# Side-chain substitutions in a minibinder against a DUF29 domain

The target, a DUF29 domain-containing protein from Rhodovibrio, presents a largely helical surface on which leucines and aromatic rings lie among acidic and basic side chains. A binder must cover the nonpolar groups without stranding the charged ones, which give up water when a partner closes over them.

Target sequence: MAGNDLYHRDYYRWTREQAARLRALAYRQEQEAGAPGEGSGLDVAHLAEEVAQAGRLELNRVTQYLTSTLIYVLEAAWLQHAPANRRWRGEAKSAAREAYQAFTDGMRPDLNIREIWADAVEETNVRLRETGEEMLPADVSCPLALDDLLARRLDANAAVSRVRAALLGDDGQGPCAAGPASPAS

The starting binder has 65 residues and lays two helices across this surface.

Starting sequence: MRRIRRRYLRQLFRQLFRFFQLFQEVVQRERRSGEFSREFIELVRAVARIMEYRFQRISRALRRS

Here is the predicted structure of the unmutated complex.
């Protein structure tokens, strides 16, 4: 019908609204049948959940790209002198661009930057341990907002600088990354 | 990046297959019954739009490869 309908503007939000409509329909069908189960022959509740899952797939993709962005930013911030540092900054930019391209505004309430950061820190520590590097300091809060990451062209140097400051506190005395290069992930 | 894209493609195909199965079941039940014709149209429309989105995303991902 209209070229600016919700399906075209914000597929994620559209799937959530469609799933809600289907759930409401399923509830009405159960009330009309008087008995649970096979009144209509259509499993509308199951369809509602498949529609919701379609939207969740898109949310998961954005979440995965944002997590990758933060992993590369953390590596570049922590291992300042590693030979891979330039590559990590480039990878962060690429991952952020993918997140930006997949993002729709309806996802915003369901993108939890604190959880994404926690997952990125955990994965970064796995990588650091595997390469014999010192792990990140505990209890560092994410210094970046969601909108800092959702950018067509991430300012990777600014993001790395802000994360490094947070990792080091205010003294700049964190580990020097003059050690061996990180293995390819 | 390539790993995330490949996982996404696998998930898109998996979901497309599930929607195709659901769509076939819906069509078979409509052939046997005239009930829920208005509500049936809404269900078919939703399924068709999700399948369309999946095809568009798969096609886009294949062209970028």
């Amino acid at each position: 019908m209209a070229g600016n309908d919700l399906y075209h503007r914000d597929y994620y939000r559209w799937t959530r609204e469609q799933a809600a409509r289907l759930r409401a329909l399923a509830y009405r069908q159960e009330q009309e049948a008087g008995a649970p189960g096979e009144g209509s022959g259509l499993d509308v509740a199951h369809l509602a959940e498949e529609v919701a899952q379609a939207g969740r797939l898109e949310l998961n993709r954005v979440t995965q790209y944002l997590t990758s962005t933060l992993i590369y930013v953390l590596e570049a911030a922590w291992l300042q002198h590693a030979p891979a540092n330039r590559r990590w900054r480039g990878e962060a930019k690429s991952a952020a661009r993918e997140a930006y391209q997949a993002f729709t505004d309806g996802m915003r309430p369901d993108l939890n930057i604190r959880e994404i950061w926690a997952d990125a820190v955990e994965e970064t520590n796995v990588r650091l341990r595997e390469t014999g590097e010192e792990m990140l300091p505990a209890d560092v809060s994410c210094p970046l907002a969601l909108d800092d990451l959702l950018a067509r062209r991430l300012d990777a140097n600014a993001a790395v600088s802000r994360v490094r400051a947070a990792l080091l506190g205010d003294d700049g005395q964190g580990p020097c990354a003059a050690g061996p290069a990180s293995p390819a992930s | 990046m390539r790993r995330i894209r490949r996982r996404y493609l696998r998930q898109l195909f998996r979901q497309l297959f599930r929607f195709f199965q659901l769509f076939q079941e819906v069509v078979q039940r409509e052939r046997r019954s005239g009930e829920f014709s208005r509500e049936f149209i809404e269900l078919v429309r939703a399924v068709a739009r999700i399948m369309e989105y999946r095809f568009q995303r798969i096609s886009r991902a294949l062209r970028r490869s």

Every structure and every effect on binding described here comes from computation rather than experiment. Each design is made from the incumbent, the best binder up to that point, and compared with it.

## Y8F, R18H and F36R

Together, Y8F, R18H and F36R are predicted to be deleterious. In the starting binder, Y8 lies against target L57, E58 and R61 and hydrogen-bonds to E58, while R18 pairs with target E50. Loop residue F36 has no stable contact. Losing the hydroxyl or the salt bridge could matter, but the variant cannot be placed reliably, and the starting binder stays.

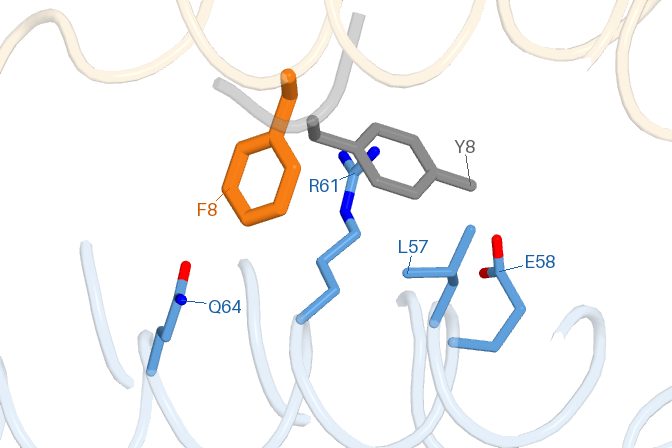
Y8F beside target L57, E58, R61 and Q64, with the old side chain in gray, the new in orange and target residues in blue. Here and below, any dashes link polar atoms that lie close in one sampled model; the text follows the consensus of the predictions, so the two can differ.

## I4Q, Y8R and R49S

The combination of I4Q, Y8R and R49S underperforms severely in silico. Binder I4 normally rests on target Q64 and Y65, and R49 lies along target Y7 and W14 while pairing with D5. Arginine at binder position 8 would also bring positive charge toward target R61. With no dependable model of the complex, these possible causes cannot be separated.

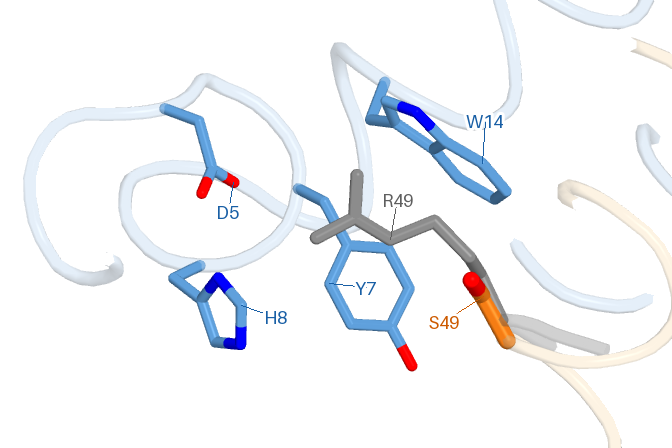
R49S with target D5, Y7, H8 and W14.

## A61E

A61E is computed to be strongly favorable. The alanine, on the binder's second helix, makes no persistent contact, whereas glutamate forms a salt bridge with target R61. That arginine also sits close to binder R57, so the carboxylate plausibly offsets a repulsion as well as adding an attraction. This design becomes the incumbent.

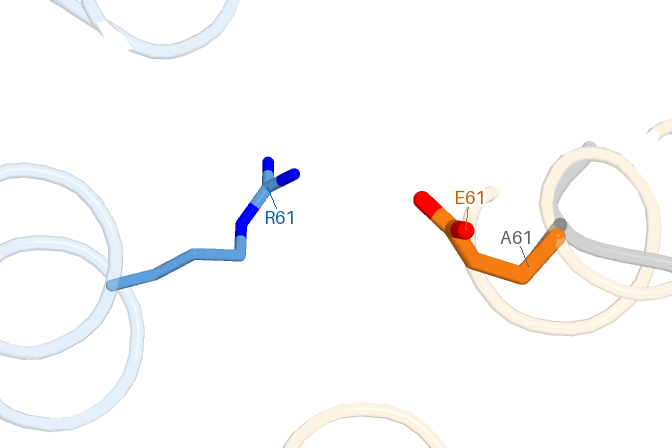
A61E and target R61.

## F19V, L22K and R64T

Introduced together, F19V, L22K and R64T are computed to be unfavorable. On the binder's first helix, F19 covers target L47, E50 and V51, but valine reaches only E50. Lysine at 22 keeps target H46 and L47 and loses E50, and threonine at 64 gives up the salt bridge to target E98. Binder I50 gains contact with target Y11 and A54, apparently too little to compensate.

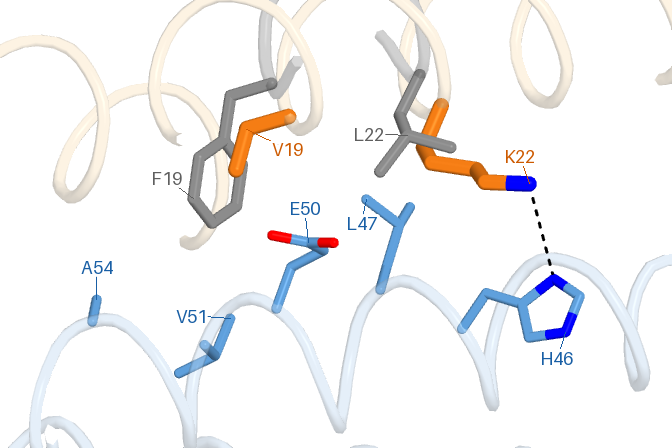
L22K and F19V among target H46, L47, E50, V51 and A54.

## A46Q

A46Q underperforms the incumbent in silico. On the binder's second helix, alanine touches target W14, while glutamine meets Q18 instead. Binder F19 also loses target V51, and binder E42 its salt bridge to target R21. A long polar side chain may fit poorly here and disturb its neighbors.

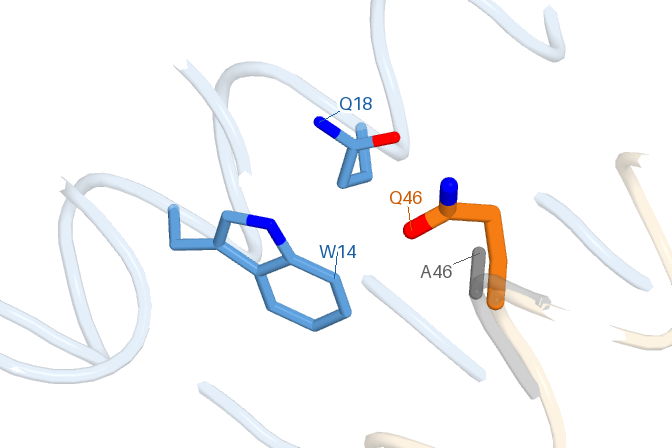
A46Q between target W14 and Q18.

## Q15K, L22A and E61P

Q15K, L22A and E61P are jointly predicted to be highly deleterious, and no trustworthy binding orientation emerges. In the incumbent, binder Q15 contacts target L57, and binder L22 spans target H46, L47 and E50. Alanine offers much less surface, while proline removes the carboxylate that pairs with target R61 and tends to break helices. Their individual shares are unknown.

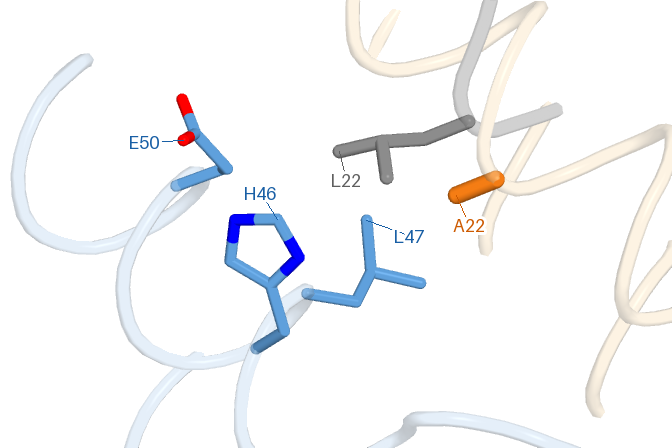
L22A, with the variant overlaid on the earlier design's pose, near target H46, L47 and E50.

## E39D

E39D is predicted to be neutral. Both acids, on the binder's second helix, touch target L25, and aspartate adds a salt bridge to target R28. Binder A46 meanwhile loses target W14. The changes may cancel, or the ion pair may be worth little, and the incumbent is retained.

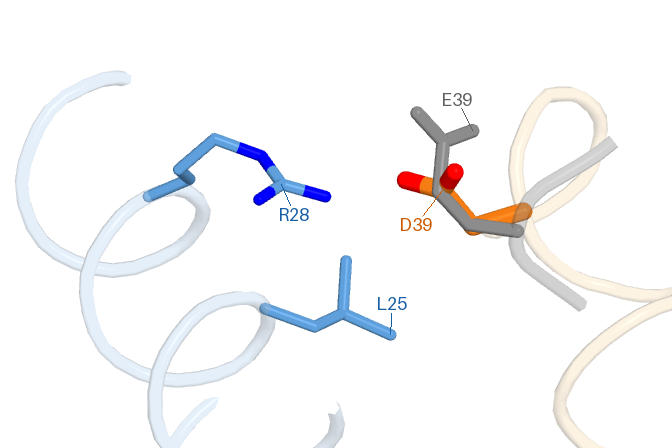
E39D next to target L25 and R28.

## Q11E, V26A and A46I

The design carrying Q11E, V26A and A46I outperforms the incumbent in silico. Binder residue 11 stays against target L57, and alanine at 26 relinquishes target L42. Isoleucine at 46 trades target W14 for Q18 and L22, and binder I50 gains target A54, although binder L43 loses target L22 and V44. Better nonpolar filling is a plausible cause, but this comparison cannot assign credit. All three substitutions are carried forward.

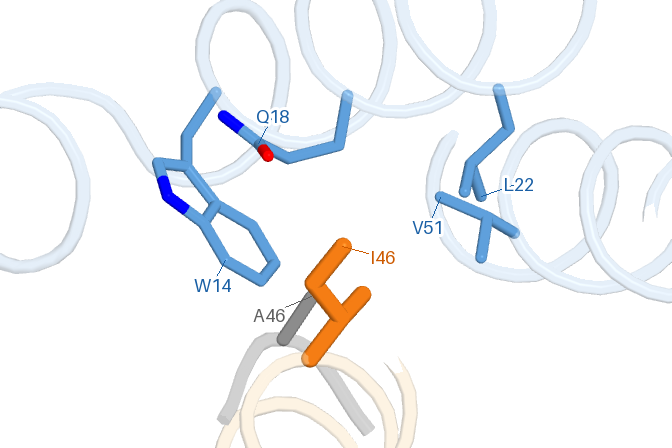
A46I with target W14, Q18, L22 and V51.

## I4W

I4W is computed to be unfavorable. Near the binder's amino terminus, isoleucine contacts target Q64 and Y65, while tryptophan retains only Y65. Binder M1 loses target S94 and E98, suggesting that the bulky ring displaces this end of the chain. The hydrogen bond from binder R49 to target N4 also disappears.

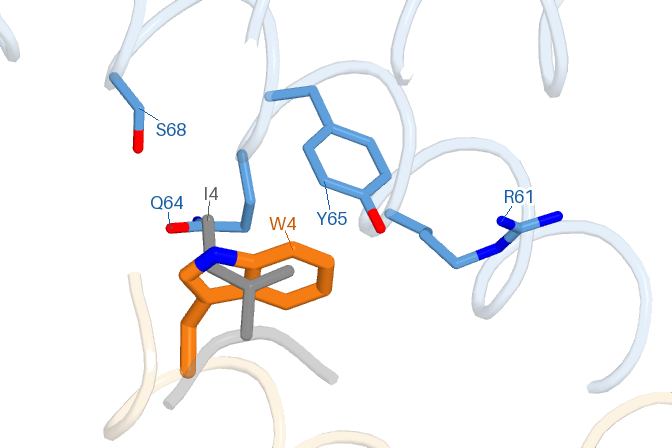
I4W near target R61, Q64, Y65 and S68.

## I46S

I46S is predicted to be deleterious. Serine hydrogen-bonds to target Q18 but abandons isoleucine's packing against Q18 and L22. Binder R49 exchanges target N4 for a salt bridge with D5, and binder R54 pairs with target E58. These polar gains apparently cannot replace the lost nonpolar bulk.

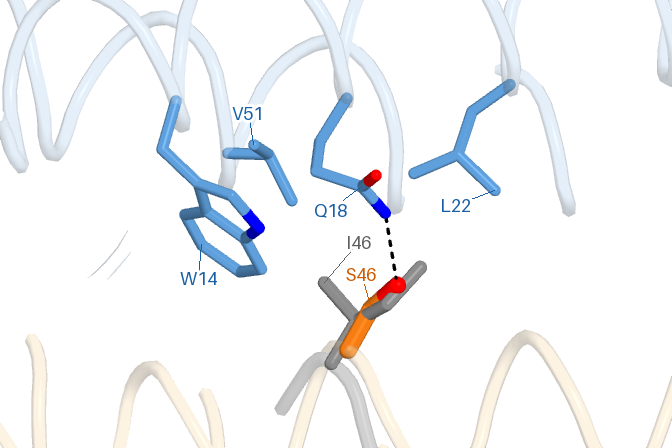
I46S facing target W14, Q18, L22 and V51.

## R49E

In silico, R49E underperforms. Glutamate preserves the binder's packing on target Y7 and W14 and the backbone hydrogen bond with Y7, but loses the bond to target N4. Either that loss or a negative charge placed near target D5 could be responsible.

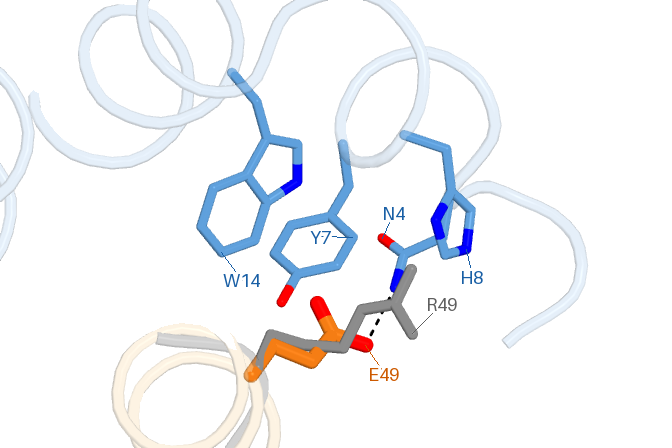
R49E alongside target N4, Y7, H8 and W14.

## E39D

Made in the current incumbent, E39D is again predicted to be neutral. Aspartate keeps target L25 and pairs with R28. Elsewhere, binder L43 regains target L22, and binder R54 bonds to target E58 and the A54 backbone. The added contacts bring no computed advantage, so glutamate stays.

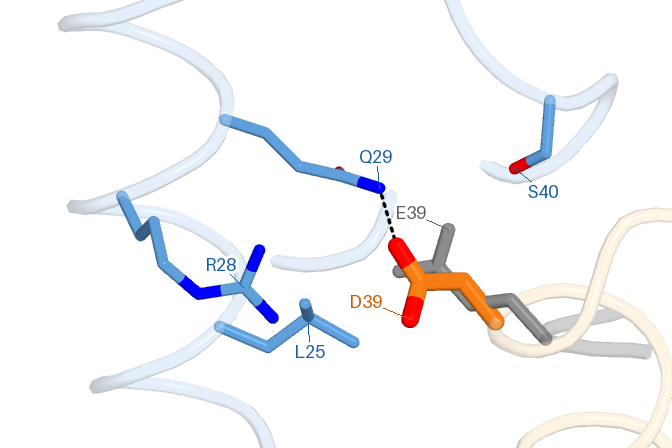
E39D with target L25, R28, Q29 and S40.

## I4A, L43F and R57K

As a group, I4A, L43F and R57K are computed to be unfavorable. Alanine at binder position 4 loses target Q64 and only grazes Y65. Phenylalanine at 43 adds target L42 to the existing L47 contact, and lysine at 57 leaves a positive charge beside target R61. Binder R54 gains target E58. The truncation at position 4 is the most visible loss, though it is not isolated.

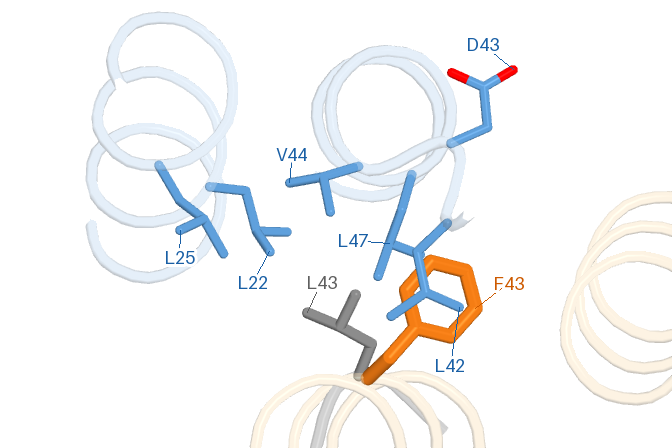
L43F among target L22, L25, L42, D43, V44 and L47.

## E52L

E52L makes no appreciable difference in silico and is not adopted. Glutamate and leucine both merely brush target Y7, suggesting that this binder position is too peripheral for hydrophobicity to help. Binder I50 loses target A54 without evident cost.

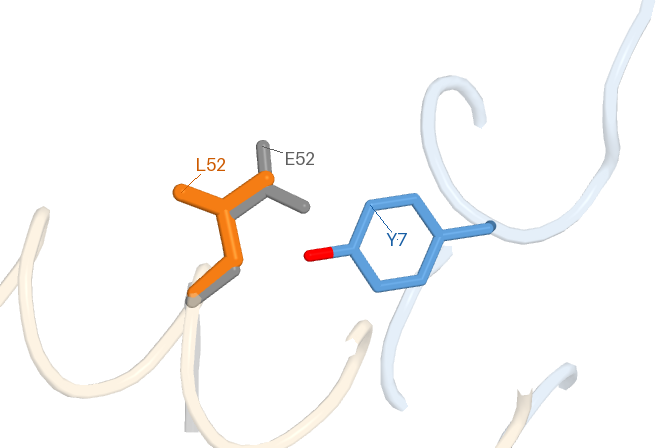
E52L and target Y7.

## R49M

R49M is predicted to be neutral, and arginine remains. Like glutamate, methionine at this binder position keeps the contacts with target Y7 and W14 and loses the hydrogen bond to N4. That bond therefore seems dispensable, and the penalty for R49E more likely comes from the negative charge.

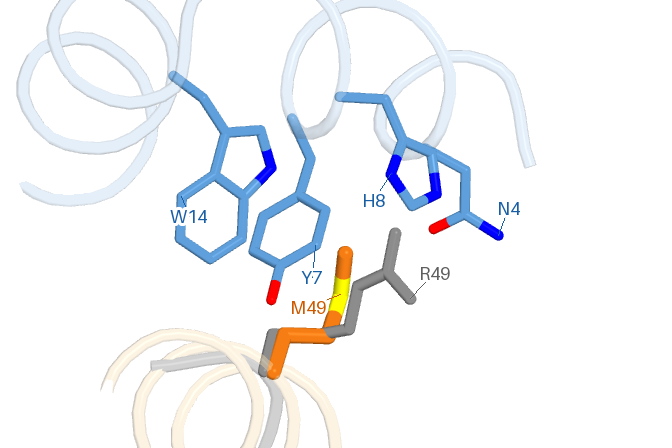
R49M against target N4, Y7, H8 and W14.

## I46A

The reversion I46A is computed to be unfavorable. Alanine returns to target W14 and releases Q18 and L22. Binder F19, L22 and L43 pick up contacts, while binder R49 and I50 lose target N4 and A54, respectively. Because only one residue changes, this design supports a contribution from isoleucine to the earlier triple substitution.

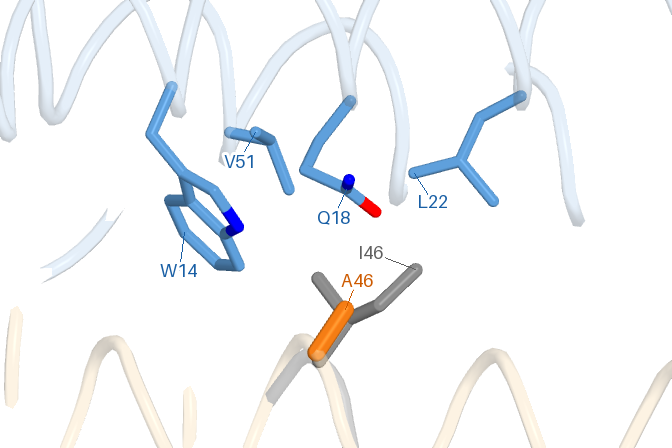
I46A with target W14, Q18, L22 and V51.

## I46V

I46V performs on a par with the incumbent in silico and does not replace it. Valine lightly touches target W14, Q18, R21, L22 and V51 instead of packing firmly on Q18 and L22. Since alanine, serine and glutamine all fare poorly, a branched nonpolar side chain seems to be what this binder position needs.

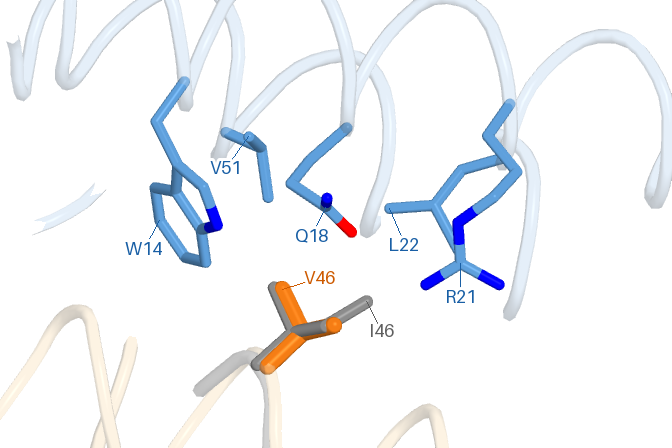
I46V surrounded by target W14, Q18, R21, L22 and V51.

## Y53H

Y53H is predicted to be beneficial and is kept. On the binder's second helix, both rings lie against target Y7, Y11 and E58, with the same backbone hydrogen bond involving Y7. Binder R54 gains a salt bridge to target E58, while binder I50 and R54 lose packing on target A54. That bridge also appears in designs that do not improve, so the contacts leave this gain unexplained.

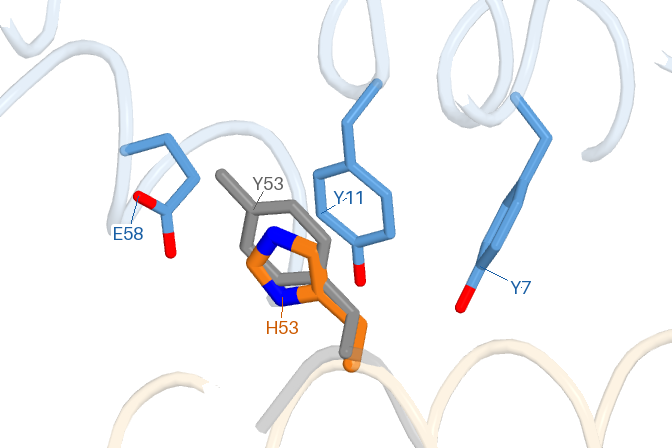
Y53H beside target Y7, Y11 and E58.

## The resulting binder

The best design carries Q11E, V26A, A46I, Y53H and A61E. Its interface is modelled with confidence, and it outperforms the starting binder in silico by a wide margin.

Final sequence: MRRIRRRYLRELFRQLFRFFQLFQEAVQRERRSGEFSREFIELVRIVARIMEHRFQRISRELRRS

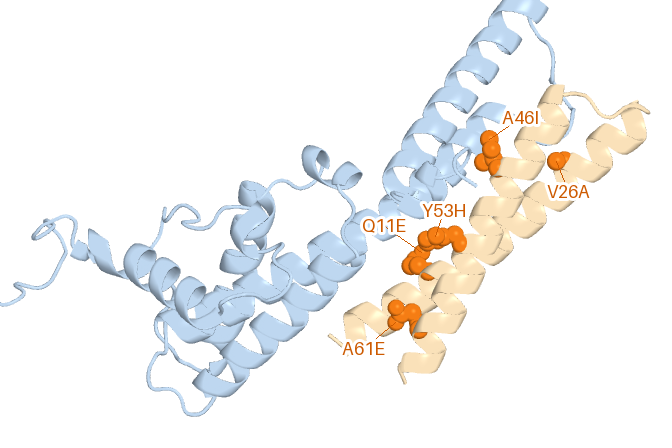
The final complex, with the target in pale blue, the binder in pale orange and side chains that differ from the start as orange spheres.

## What the target asks of a binder

The predictions most clearly favor an acid at binder position 61, opposite target R61, and isoleucine or valine at 46, near target Q18 and L22. They prefer histidine to tyrosine at 53, and isoleucine to tryptophan at 4. At 49, arginine or methionine can lie along target Y7 and W14.

Binder Y8, Q15, R18, F19, L22 and R64 carry much of the remaining modelled interface, through packing around target E50, V51 and L57 and polar bonds to E50, Q53, E58 and E98. They are changed only in groups, all unfavorable, so retaining them is prudent although none is individually shown to be essential.

The predictions disfavor small or polar residues at binder position 46, an acid at 49, and the combination containing proline at 61. An extra salt bridge from position 39 or a hydrophobic side chain at 52 offers no computed gain.